Target, a saposin B-type domain-containing protein from Panagrellus redivivus: MNAVTVLVFAAFAAVALSDPDPCTGCLENMVDIRAELGNDGKGASVDALLAALKHACEKRYPDKLLECYTASISQAPAVEALLDAGKSDKEICVAAGRCA

Starting design, an 81-residue minibinder: SEALREAILRVQIAAALPKVKGKIAALLKTAGPKDRKVLMEYKAKAEEIEQGSDEPLQQQLYLLEFIDEQLDKMDARMKAQ

The site is a mostly helical face of the target, where Leu50, Leu65, Leu66, Tyr69 and Ile73 form a hydrophobic patch beside the charged Asp47, Lys54 and Glu58. The binder meets it with Tyr42 and Lys45 from helix 2, and with Gln59, Tyr62, Leu63, Phe66, Glu69 and Lys73 from helix 3. All structures here are computer models, and every effect on binding is predicted from them rather than measured.

We begin with F66Y, which makes the modelled interaction much weaker. The binder's Phe66 lies against the target's Lys54, Leu65 and Tyr69, whereas the mutant has no reliable pose. Tyrosine adds only a hydroxyl, so a likely cost is burying a polar group without a hydrogen-bond partner.

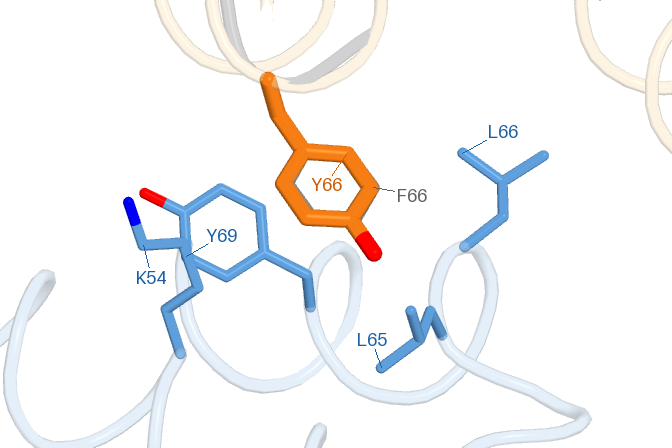
F66Y laid onto the earlier design's pose, with the old side chain gray, the new one orange and the target's Lys54, Leu65, Leu66 and Tyr69 blue. Dashes in these pictures mark polar contacts in a single prediction; a bond that most other predictions lack is treated as absent in the text.

With Y42L, the modelled interaction weakens sharply. Tyr42 rests on the target's Leu66, and with leucine there the complex cannot be placed with confidence. Hydrophobicity alone seems insufficient, and the reach or flat face of a ring may matter.

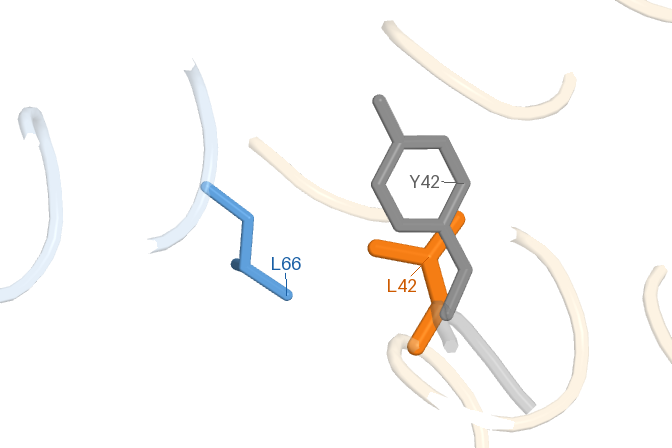
Y42L beside the target's Leu66.

The next mutant combines E41A and Y42I, and the modelled interaction is much weaker. Glu41 only grazes the target's Leu66 while Tyr42 packs against it, and no dependable pose remains. Losing the ring is a plausible cause, but the two changes cannot be separated.

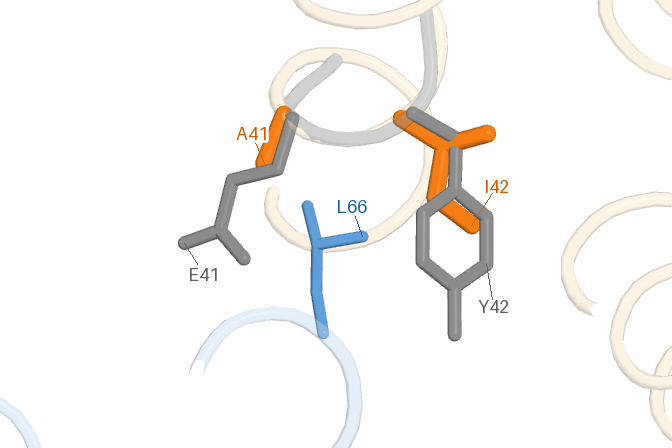
E41A and Y42I laid onto the earlier design's pose, near the target's Leu66.

Y42E weakens the modelled interaction. A carboxylate is a poor replacement for a ring against the target's Leu66, and the pose is uncertain. The contacts do not explain why it costs less than leucine.

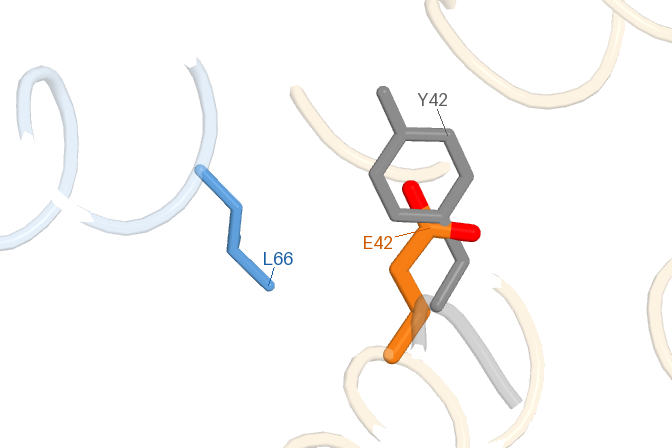
Y42E near the target's Leu66.

Together, L63M and E69L leave the modelled interaction far weaker. Leu63 packs against the target's Leu66 and Ile73, and the binder's Glu69 forms a salt bridge with the target's Lys54. The mutant, which has no trustworthy pose, both loses that charge and gains a more flexible side chain in the patch, so either could be responsible.

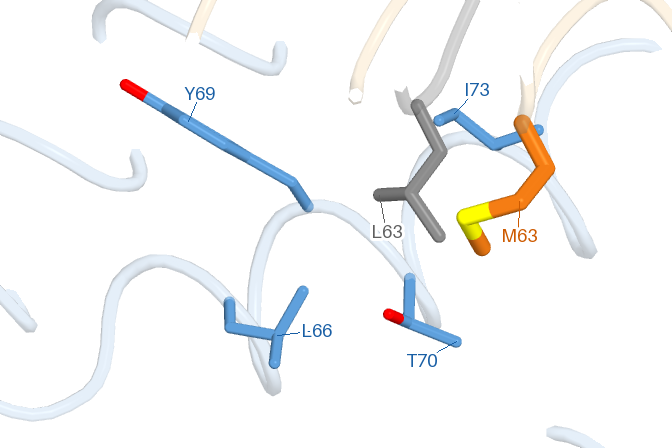
L63M among the target's Leu66, Tyr69, Thr70 and Ile73.

Q70F makes the modelled interaction stronger. Gln70 only brushes the target's Glu58 and Leu65, but phenylalanine packs against Leu65, and the binder's Tyr62 gains contact with the target's Val46. The added nonpolar contact apparently outweighs two losses: Leu63 leaves the target's Leu66, and the binder's Lys73 loses its salt bridge to Glu58. This mutant becomes the working design.

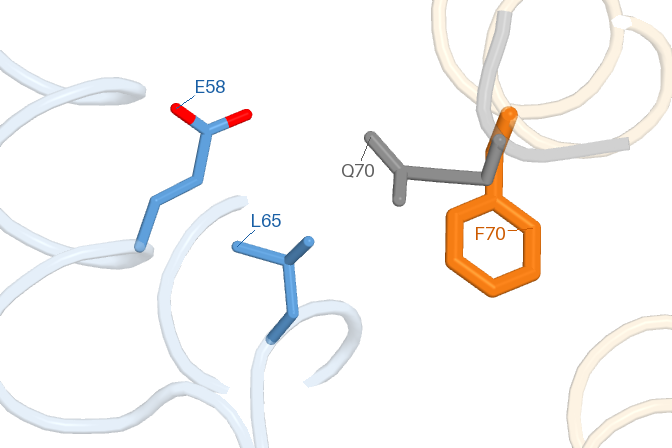
Q70F beside the target's Glu58 and Leu65.

Under Y62V, the modelled interaction becomes much weaker. Tyr62 spans the target's Val46, Leu50 and Ile73, and valine is probably too short to cover them, although there is no reliable pose to confirm this.

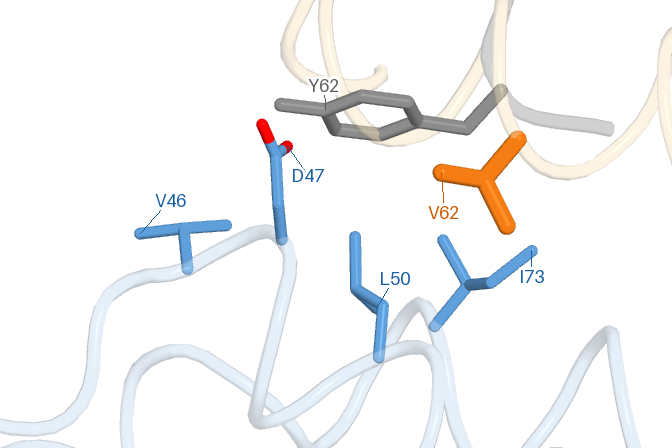
Y62V with the target's Val46, Asp47, Leu50 and Ile73.

Q59M greatly weakens the modelled interaction. Gln59 lies against the target's Ile73 and Ser74, and the mutant cannot be confidently positioned. Methionine might be expected to suit an isoleucine neighbour, so the contacts leave this result unexplained.

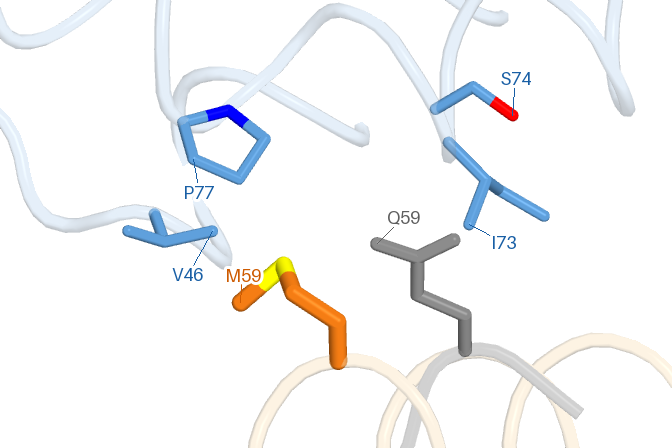
Q59M near the target's Val46, Ile73, Ser74 and Pro77.

For Y42H, the modelled interaction is weaker. Histidine still touches the target's Leu66, and the binder's Ile67 now does too, while Phe66 trades the target's Leu65 for Leu50 and Ile73. A smaller, more polar ring may simply be a poorer cover for leucine.

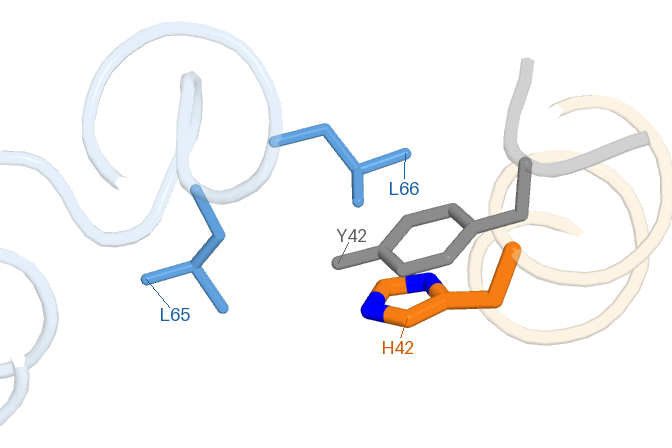
Y42H beside the target's Leu65 and Leu66.

Q59E strengthens the modelled interaction. Glutamate touches the same target residues as glutamine, Ile73 and Ser74, so the contacts do not account for the gain. The target's overall acidity offers no obvious reason to welcome a negative charge either. The change joins Q70F in the working design.

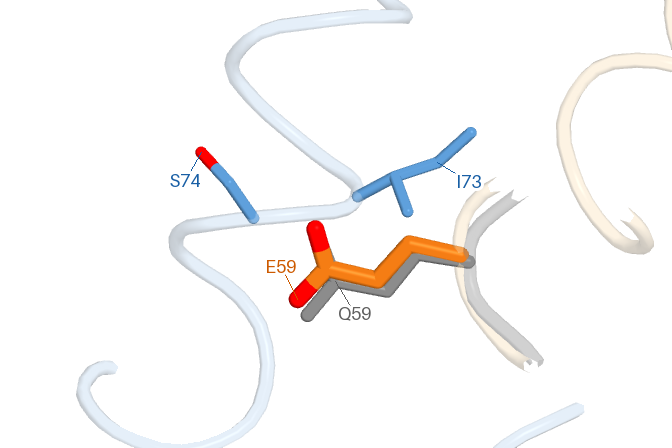
Q59E against the target's Ile73 and Ser74.

With L63E, the modelled interaction is far weaker. Leu63 sits on the target's Ile73, within the hydrophobic patch, and the mutant yields no dependable pose. Burying a carboxylate there would mean stripping away its water with little in return.

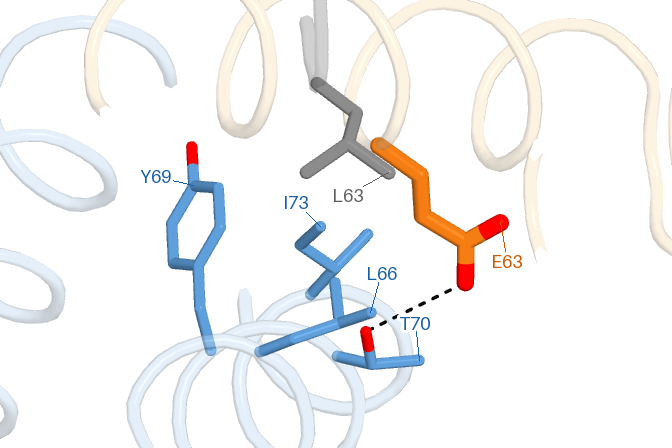
L63E among the target's Leu66, Tyr69, Thr70 and Ile73.

F66W gives a weaker modelled interaction. Tryptophan keeps the target's Lys54 and Tyr69 but exchanges Leu65 and Leu66 for Leu50 and Ile73. The binder's Leu63 gains the target's Leu66 and Tyr69, while Glu59 loses Ser74 and Tyr62 loses Val46. Taken with F66Y, this suggests a space suited to a plain phenyl ring, where extra bulk or polarity is costly.

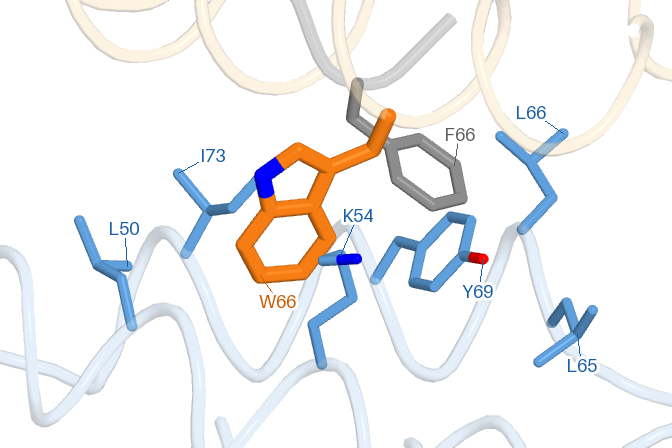
F66W with the target's Leu50, Lys54, Leu65, Leu66, Tyr69 and Ile73.

Y42F and E59D arrive together, and the modelled interaction gets stronger. Where Tyr42 touches only the target's Leu66, Phe42 also reaches Leu65 and Tyr69, while the shorter Asp59 keeps Ile73 and gives up Ser74. The binder's Leu63 picks up the target's Leu66 and Tyr69. On the other side of the ledger, Tyr62 loses the target's Val46, Phe66 loses Leu65, and the binder's Glu41 comes near the like-charged target Glu67. Dropping the hydroxyl may let the ring settle further into the patch, but neither change is tested alone. Both enter the working design.

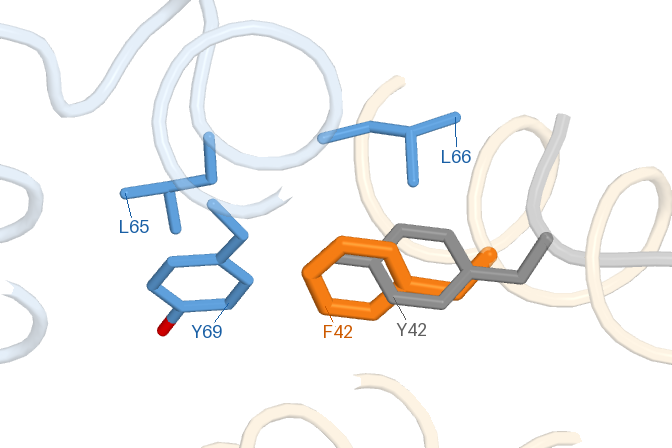
Y42F against the target's Leu65, Leu66 and Tyr69.

F42A makes the modelled interaction much weaker. In place of a ring on the target's Leu65, Leu66 and Tyr69, alanine just skims Leu66. The binder's Ile67 gains contact with that leucine, but Leu63 loses it, and Phe70 loses the target's Glu58. The ring therefore seems to support its neighbours' packing as well as its own.

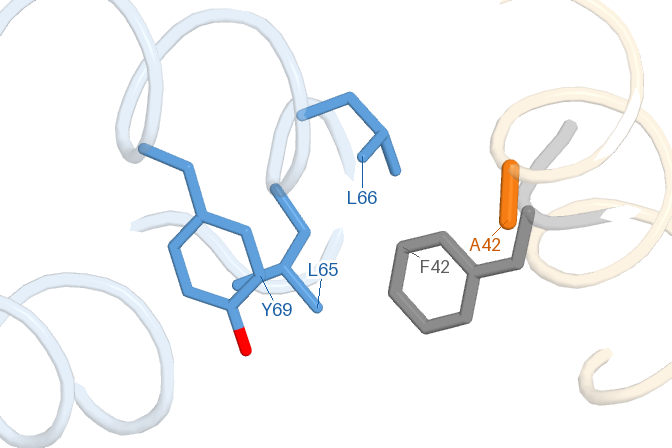
F42A near the target's Leu65, Leu66 and Tyr69.

After F70V, the modelled interaction is far weaker. Phe70 by now lies against the target's Glu58 and Leu65, and the mutant has no reliable pose. Valine probably falls short of both, and its branching close to the backbone suits a helix poorly.

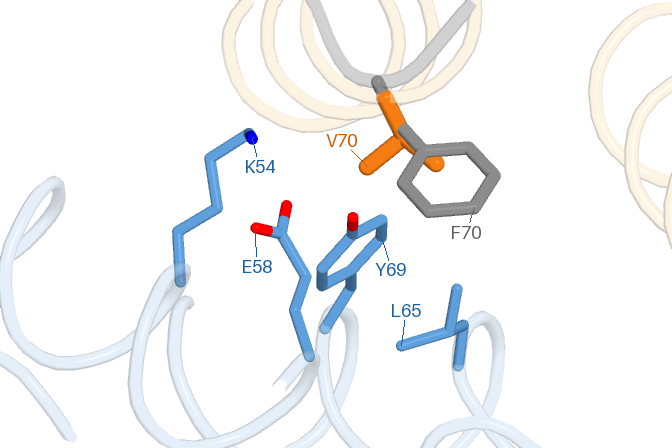
F70V laid onto the earlier design's pose, with the target's Lys54, Glu58, Leu65 and Tyr69.

D59L leaves the modelled interaction about the same. Leucine keeps aspartate's contact with the target's Ile73 and adds Thr70, with no clear benefit, so a negative charge does not appear essential here. The working design keeps Asp59.

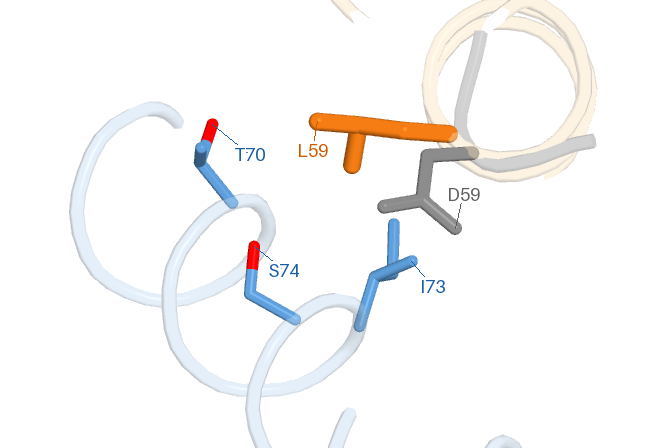
D59L beside the target's Thr70, Ile73 and Ser74.

The best design overall carries Y42F, Q59D and Q70F, and its modelled interaction is much stronger than that of the start, with a confidently predicted interface.

Final design: SEALREAILRVQIAAALPKVKGKIAALLKTAGPKDRKVLMEFKAKAEEIEQGSDEPLQDQLYLLEFIDEFLDKMDARMKAQ

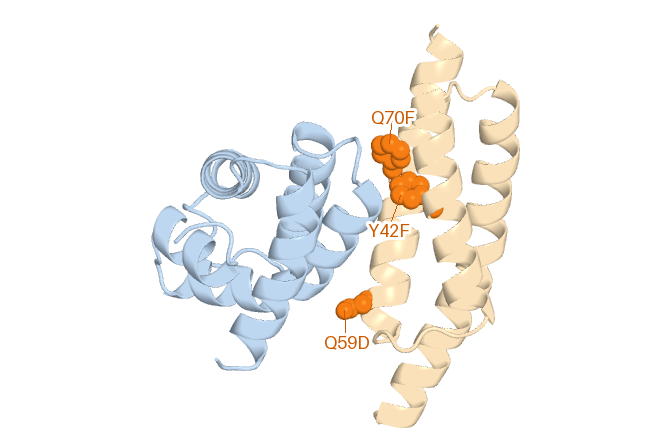
The whole final complex, with the target pale blue, the binder pale orange and the side chains that differ from the start as orange spheres.

The predictions favor a binder that covers this target's hydrophobic patch with aromatic rings. Phenylalanine is preferred at binder position 42, against the target's Leu65, Leu66 and Tyr69; at 66, against Leu50, Lys54, Tyr69 and Ile73; and at 70, against Glu58 and Leu65. The binder's Tyr62 and Leu63 complete the cover around the target's Ile73. At the rim, the binder's Glu69 and Lys73 pair with the target's Lys54 and Glu58 in the final model, though neither is tested alone. Position 59 follows no simple rule: glutamate improves on glutamine, aspartate and leucine are about equal, and methionine fares badly. The predictions argue against aliphatic, charged or histidine side chains at 42, a hydroxyl or a larger ring at 66, a negative charge at 63, and a side chain as short as valine at 62 or 70.